# Nanobody variants against a Fis family transcriptional regulator

Target, a Fis family transcriptional regulator (possibly one domain): MKALGKREMGRLERELVACLTDACETAKAEIVGFSWLTHRLDPEDFPGSLRITWVFEQEADKAAAVAGDAKARMLALTCQALDHAGIQLDHPAWHVRYDSEEACARVHGGDWGKRLQGH

Starting nanobody: EVQLVESGGGVVQPGRSLRLSCAASGFTFSNYVMHWVRQAPGKGLEWIGNILIYGYTNYNPSLKSLVTISRDDSTNTLYLQMNSLRAEDTAIYYCARGKGASSARGGPFDSWGKGTLVTVSS

Backbone model:
């Protein structure tokens, strides 16, 4: 594993953001209660540190999606975005998190910066 | 408390340049994707662009050649450089914090400034 330079990381992240934006818009049309997604990474530990978080408005909608067919769809959209961005992961599912605005509000007062620190 | 304070707005002639600043406090500025958004009179919000944690920028394609976003993490300041201003660039300009450490283009946002008015008038 090698640390990426600042310019190289910026280019990679730009492409990842573009691809994740496409995945996000697709999912908003298909997945009940889905709201937004984001990613986090540490350039000193790439690609292992990469985390992609799918955020729902309510915990109940998140639970239903994760228990149903939508889970496979979210993973497929994530993998498509990673592939287009040129990012290879041994176990892509291990890099995907599912969360909700409801849980963040309850536990972290709605502060996603704090909530995502542990991802 | 998260605070975002825009400055640098005012009246400017068409064709001129203007640099806006956004002073951030109450959070670890370097850990957040930051955005610029504007709202022209009687119009909806228009996303201008963002700057990612590691300095890469994304722009609304219609504005890409006219704007540059930068950040100074040592002073917790976000900047918007605008060139070749036109009357249609008259708007309130807002800085916004992305909800996560990174976010898709155009939001979502969790904190906004009150905006700074830019009027482009001959």
């Amino acid at each position: 594993m090698k640390a990426l330079g600042k310019r190289e990381m910026g280019r990679l992240e730009r492409e990842l953001v573009a691809c994740l934006t496409d995945a996000c818009e697709t999912a908003k049309a298909e997945i009940v209660g889905f709201s937004w997604l984001t990613h986090r990474l540490d350039p000193e530990d790439f690609p292992g540190s990469l985390r992609i978080t799918w955020v729902f408005e309510q915990e109940a909608d998140k639970a239903a999606a994760v228990a149903g067919d939508a889970k496979a769809r979210m993973l497929a959209l994530t993998c498509q975005a990673l592939d287009h961005a040129g990012i290879q992961l041994d176990h892509p599912a291990w890099h995907v998190r599912y969360d909700s605005e409801e849980a963040c509000a309850r536990v972290h007062g709605g502060d996603w910066g704090k909530r995502l620190q542990g991802h | 408390e998260v605070q975002l304070v825009e400055s640098g707005g005012g009246v400017v002639q068409p064709g001129r340049s203007l640099r806006l600043s956004c002073a951030a406090s109450g959070f670890t500025f370097s850990n957040y994707v930051m955005h610029w958004v504007r709202q022209a009179p009687g119009k909806g919000l228009e996303w201008i662009g963002n700057i990612l944690i590691y300095g890469y920028t994304n722009y609304n394609p219609s504005l890409k050649s006219l704007v540059t976003i930068s950040r100074d993490d040592s002073t917790n300041t976000l900047y918007l450089q605008m060139n070749s201003l036109r009357a249609e660039d008259t708007a309130i300009y807002y800085c916004a914090r992305g909800k996560g450490a990174s976010s898709a283009r155009g939001g979502p946002f969790d904190s906004w400034g009150k905006g700074t008015l830019v009027t482009v008038s001959s």

The target site combines a helix bearing Glu13, Arg14, Val17 and Thr21, a strand spanning Ser35 to His39, and a patch around Glu101, Asp111 and Trp112. The nanobody's CDR2 loop faces the helix, CDR3 reaches the strand and patch, and CDR1 sits beside the patch. Numbering is sequential along each chain, not by an antibody scheme.

All structures and binding effects here are computed, and none is measured experimentally. Each variant modifies the template, the best nanobody so far.

## 1. What comes of changing alanine 104 to isoleucine and arginine 105 to glycine?

Predicted affinity decreases, and the starting design remains the template. In its CDR3, Ala104 grazes target Thr21 and Arg105 has no consistent partner. The variant cannot be placed reliably on the target, and neither substitution can be singled out as the cause.

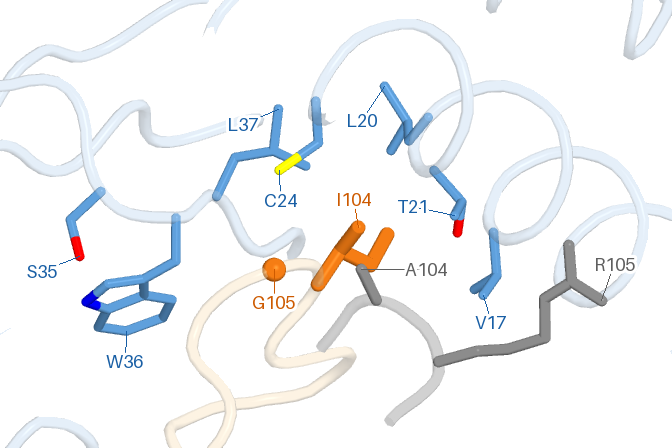
Alanine 104 to isoleucine and arginine 105 to glycine, with old side chains gray, new ones orange, and target residues including Val17, Thr21 and Trp36 blue. Here and below, any dashes link polar atoms that lie close in one sampled model; only those that persist from model to model count as bonds in the text.

## 2. How does threonine 57 to glutamate fare?

This variant is predicted to bind more tightly and becomes the template. Neither residue at this CDR2 position holds a steady target contact, and binder Tyr54 loses its packing and hydrogen bond with target Leu41. The contacts do not explain the gain.

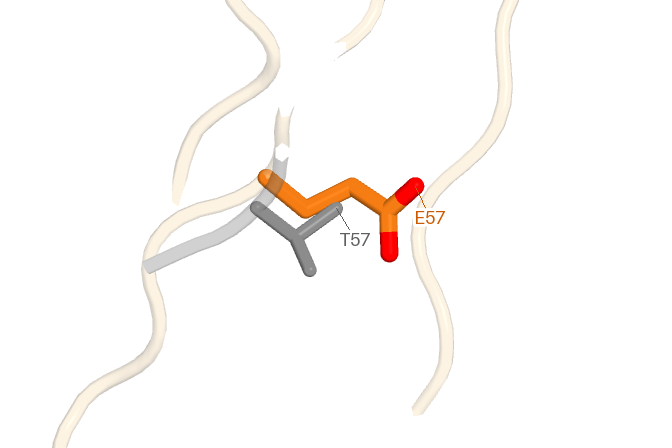
Threonine 57 to glutamate, with no target residue close enough to draw.

## 3. What does serine 103 to aspartate do?

Binding is less likely, by the model. In CDR3, Ser103 only brushes target Thr21 and Leu37. Aspartate forms a salt bridge with target Lys28 but also approaches target Glu25. Repulsion between the two acids may outweigh both that bridge and the return of binder Tyr54's contacts with target Leu41.

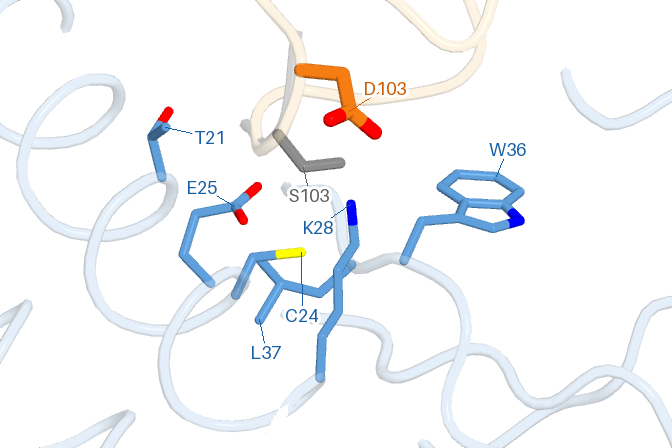
Serine 103 to aspartate, with target Thr21, Glu25, Lys28 and Leu37.

## 4. What follows from tyrosine 32 to serine?

Predicted affinity decreases sharply. Tyr32 in CDR1 hydrogen-bonds to target Asp111 and rests against target Gly113. Serine keeps a hydroxyl but probably lacks the reach and flat surface to do the same, and the variant's binding position is uncertain.

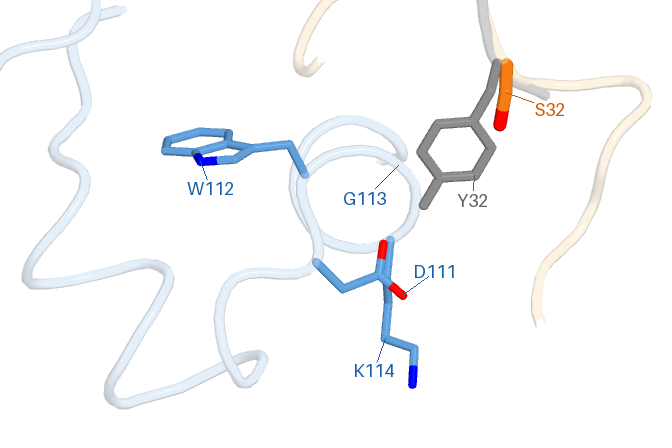
Tyrosine 32 to serine, overlaid on the template's pose, with target Asp111, Trp112 and Gly113.

## 5. How does asparagine 31 to aspartate compare?

The variant is predicted to bind much more weakly. Asn31 in CDR1 has only glancing contact with target Arg40 and Gln117, yet aspartate leaves the model without a dependable complex. The added charge may be responsible, though these contacts do not show why.

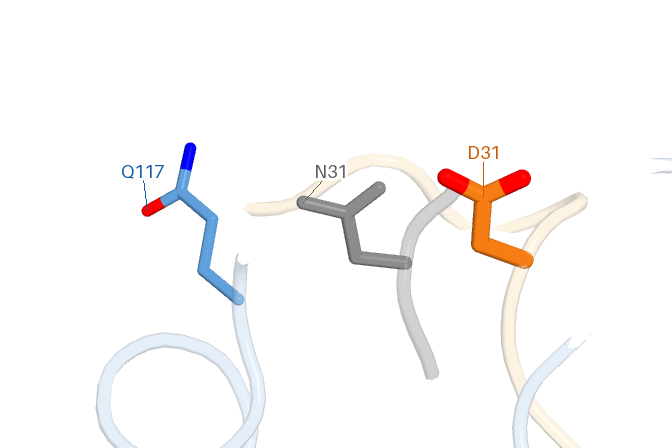
Asparagine 31 to aspartate, with target Gln117.

## 6. What is the effect of asparagine 58 to phenylalanine?

Predicted affinity increases, and Phe58 joins Glu57 in the template. Asn58 in CDR2 scarcely reaches target Arg14 and Val17, whereas phenylalanine packs against both. Its ring plausibly suits the nonpolar surface formed by the valine and the arginine's hydrocarbon stem.

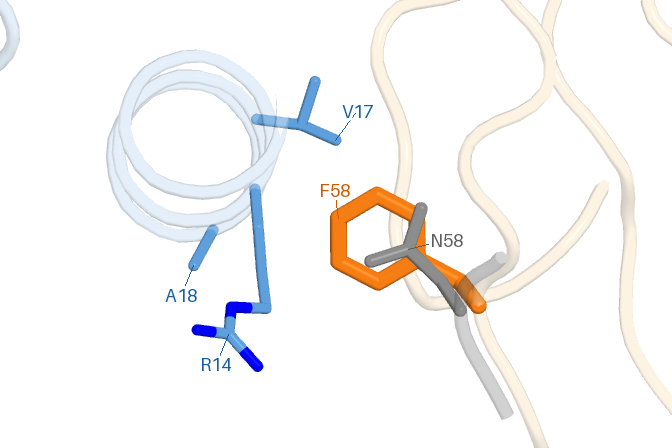
Asparagine 58 to phenylalanine, with target Arg14, Val17 and Ala18.

## 7. What about tyrosine 56 to glutamine with glycine 100 to histidine?

By the model, this variant is far less likely to bind. Tyr56 in CDR2 lies against target Gly10 and Arg14, hydrogen-bonding to the latter, while the backbone of Gly100 in CDR3 bonds to target Thr38. No trustworthy arrangement emerges for the variant, and the two effects cannot be separated.

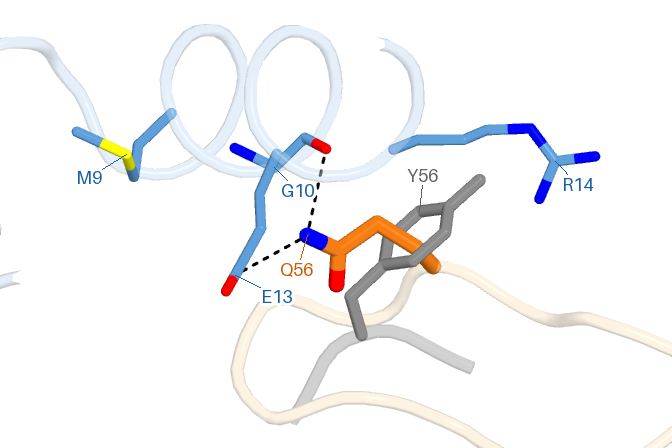
Tyrosine 56 to glutamine, with target Gly10, Glu13 and Arg14.

## 8. How does serine 102 to threonine affect binding?

Predicted affinity is about unchanged, so the template keeps serine. Both CDR3 residues hydrogen-bond to Leu37 and His39 on the target strand. Threonine, with its extra methyl group, adds packing against target Val17, Leu37 and His39, but a backbone hydrogen bond to target Thr21 disappears. These changes may offset each other.

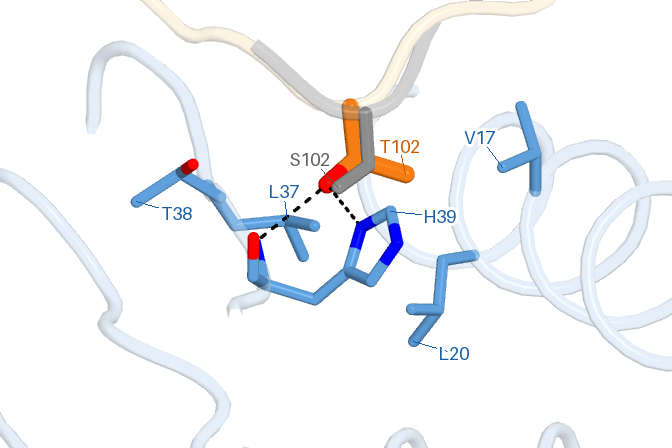
Serine 102 to threonine, with target Val17, Leu20, Leu37 and His39.

## 9. What happens with isoleucine 53 to tyrosine?

A large decrease in predicted affinity follows. Ile53 in CDR2 skims target Arg40, and tyrosine merely skims target His39 as well. Binder Ala104 loses its backbone hydrogen bond to target Thr21, suggesting that the larger ring disturbs the fit elsewhere.

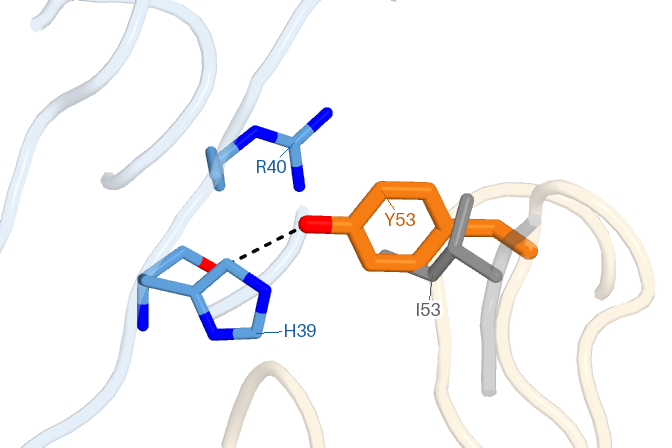
Isoleucine 53 to tyrosine, with target His39 and Arg40.

## 10. Where does tyrosine 56 to arginine lead?

The nanobody is predicted to bind far more weakly. Arginine keeps the CDR2 contact with target Gly10, but replaces tyrosine's packing and hydrogen bond at target Arg14 with a nearby positive charge. The nanobody shifts, plausibly through repulsion: its Leu52 leaves target Glu13, and its Ala104 and Arg105 lose contacts with target Thr21.

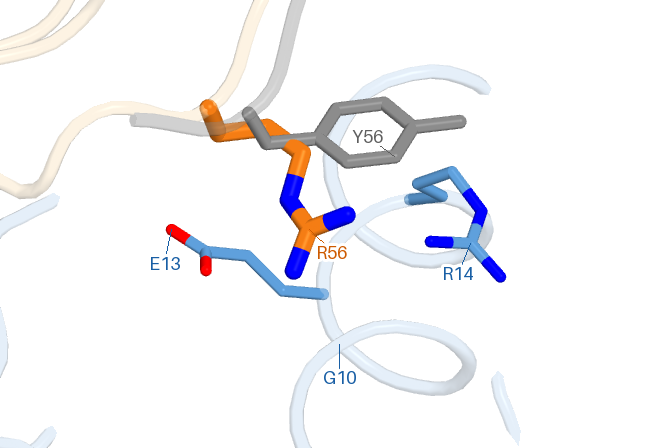
Tyrosine 56 to arginine, with target Gly10, Glu13 and Arg14.

## 11. What do phenylalanine 58 to tyrosine and serine 103 to glycine do together?

They greatly decrease predicted affinity. The CDR2 ring stays on target Arg14 but trades Val17 for Ala18. In CDR3, Gly103 gains a backbone hydrogen bond to target Thr21, while Ser102 stops packing against target Thr38. Poorer nonpolar contact or a looser loop could be responsible, but neither substitution is tested alone.

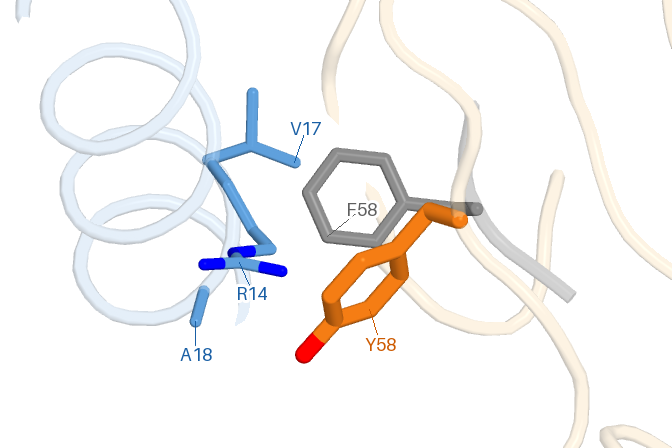
Phenylalanine 58 to tyrosine, with target Arg14, Val17 and Ala18.

## 12. How does alanine 101 to valine turn out?

The model makes this variant less likely to bind. Ala101 in CDR3 touches target Trp36, whereas valine meets target Leu20 and Leu37 and pairs with the latter's backbone. Binder Ser102 loses packing against target Leu20 and Thr38, and binder Tyr32 loses its bond to target Asp111. The branched side chain may gain its contacts at their expense.

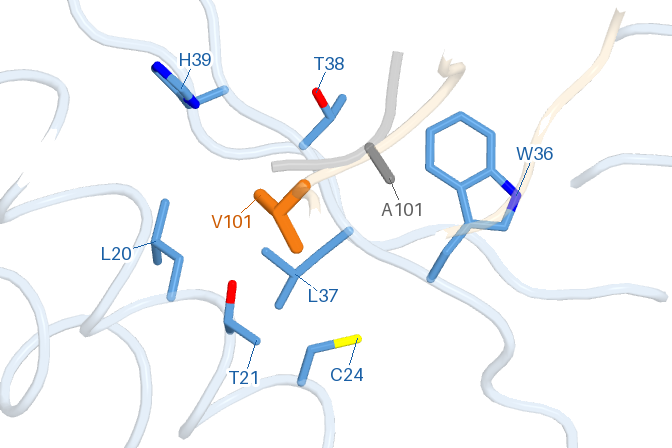
Alanine 101 to valine, with target Leu20, Trp36, Leu37 and Thr38.

## 13. What results from asparagine 31 to tyrosine?

The variant is expected to bind more weakly. Tyrosine turns a faint CDR1 contact with target Gln117 into packing, but binder Tyr56 loses its hydrogen bond to target Arg14. The new contact apparently does not make up for changes elsewhere.

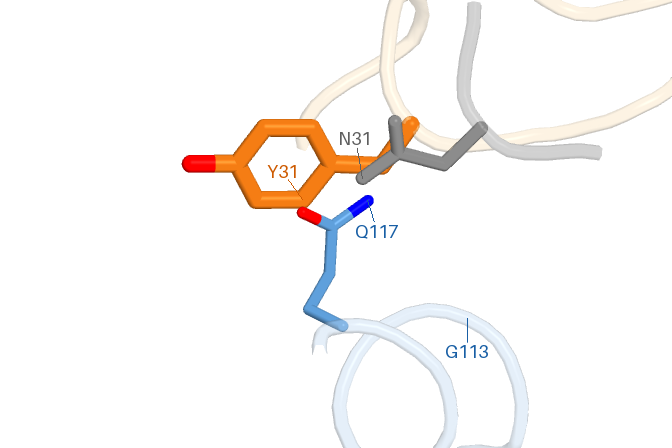
Asparagine 31 to tyrosine, with target Gly113 and Gln117.

## 14. What does arginine 105 to glycine do alone?

Predicted affinity decreases steeply. In the current template, Arg105 of CDR3 leans on target Thr21, while glycine finds no lasting partner. Binder Ser102 also loses contacts with target Thr38 and the His39 backbone, and binder Tyr56 loses its bond to target Arg14. Glycine's flexibility may unsettle the loop and the wider fit.

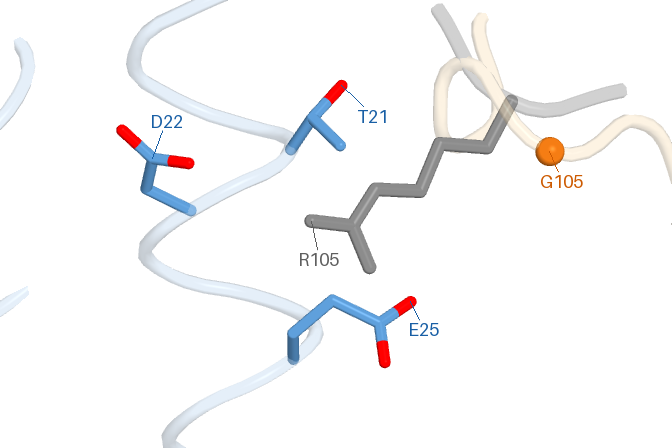
Arginine 105 to glycine, with target Thr21, Asp22 and Glu25.

## 15. How does leucine 52 to tyrosine perform?

Binding becomes much less likely, by the model. Leu52 in CDR2 sits against target Glu13. The larger ring may not fit there, although the variant's placement is too uncertain to confirm crowding.

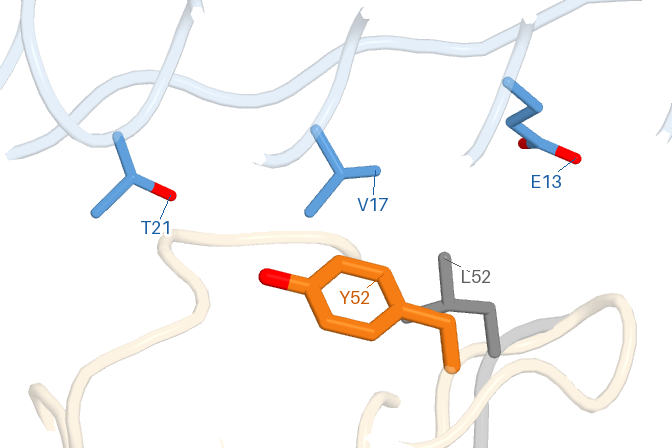
Leucine 52 to tyrosine, with target Glu13, Val17 and Thr21.

## 16. What comes of glycine 100 to tyrosine with serine 102 to threonine?

This variant is predicted to bind far more tightly, and both CDR3 substitutions enter the template. Gly100 offers only a backbone hydrogen bond to target Thr38. Tyrosine packs against target Trp36, Thr38 and Trp112 and hydrogen-bonds to target Ser35 and Glu101, so its ring and hydroxyl seem well matched to an aromatic surface with polar neighbors.

Binder Thr102 retains the bonds to target His39, adds packing against target Val17, and bonds through its backbone to target Trp36 instead of Thr21 and Leu37. Elsewhere, binder Leu52 moves from target Glu13 to Arg14, and binder Tyr56 switches its hydrogen bond from target Arg14 to the Arg7 backbone. Since Thr102 alone changes little, Tyr100 probably supplies most of the gain, though the two may cooperate.

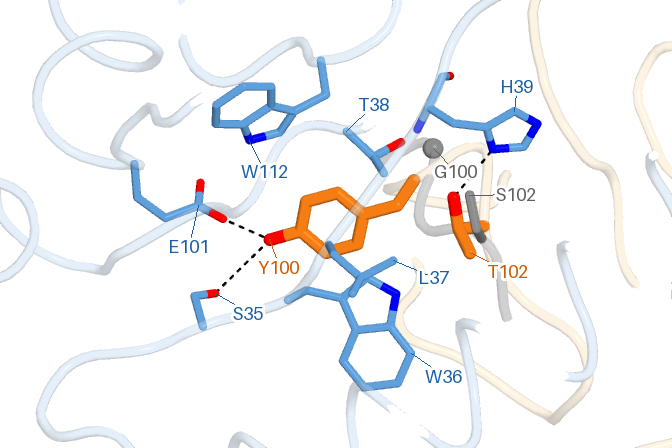
Glycine 100 to tyrosine and serine 102 to threonine, with target Ser35, Trp36, His39, Glu101 and Trp112.

## 17. What about tyrosine 32 to alanine with leucine 52 to aspartate?

Predicted affinity decreases greatly. In the template, Tyr32 of CDR1 engages target Asp111 and Gly113, and Leu52 of CDR2 covers target Arg14 and Val17. Removing the ring or putting a charge beside valine could each be costly, but the modelled complex is too doubtful to tell.

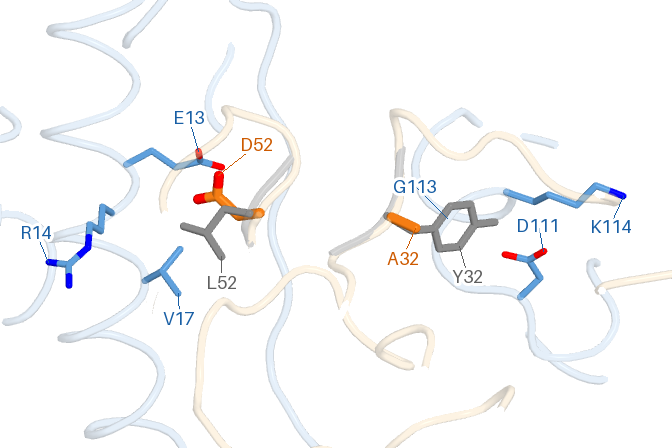
Tyrosine 32 to alanine and leucine 52 to aspartate, overlaid on the template's pose, with target Arg14, Val17, Asp111 and Gly113.

## 18. How does glycine 106 to tyrosine fare?

It is predicted to bind much more weakly. Gly106 in CDR3 has no persistent target contact, and the variant cannot be positioned with confidence. Contacts offer no explanation, though the loop may need glycine's small size or backbone freedom.

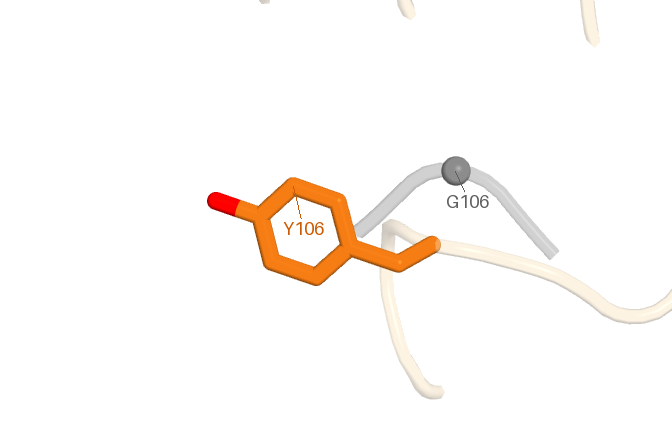
Glycine 106 to tyrosine, overlaid on the template's pose, with no target residue close enough to draw.

## What this target wants from a binder

The best design is variant 16, which carries Glu57, Phe58, Tyr100 and Thr102 and is predicted to bind far more tightly than the start.

Its sequence: EVQLVESGGGVVQPGRSLRLSCAASGFTFSNYVMHWVRQAPGKGLEWIGNILIYGYEFYNPSLKSLVTISRDDSTNTLYLQMNSLRAEDTAIYYCARGKYATSARGGPFDSWGKGTLVTVSS

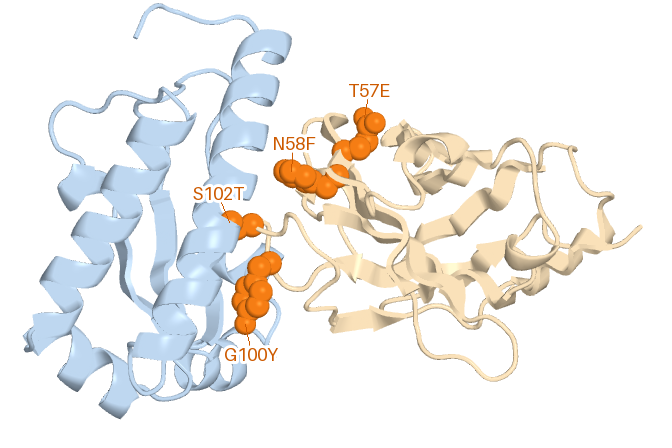
The final complex, with the target pale blue, the nanobody pale orange, and side chains that differ from the start as orange spheres.

Against the target helix, the predictions favor aromatic and nonpolar CDR2 residues: Phe58 and Leu52 on target Arg14 and Val17, with Tyr56 on target Gly10 and Arg14. Binder Glu57 is also favored, for unclear reasons.

In CDR3, they favor tyrosine at 100 against target Trp36 and Trp112, a small alanine at 101, and serine or threonine at 102 to bond with target His39. They also favor keeping Gly106 and Arg105, which in the final complex forms a salt bridge with target Asp22. In CDR1, Tyr32 provides a ring and hydroxyl for target Gly113 and Asp111. Binder Tyr54 adds packing, and binder Arg97 and Lys99 pair with target Asp111 and Glu101, though no variant tests these positions.

The predictions argue against like charges beside target Arg14 or Glu25, shortening binder Tyr32, replacing binder Asn31 with aspartate or tyrosine, and placing bulky rings at binder positions 52, 53 or 106. A new contact appears most useful when the rest of the interface stays well seated.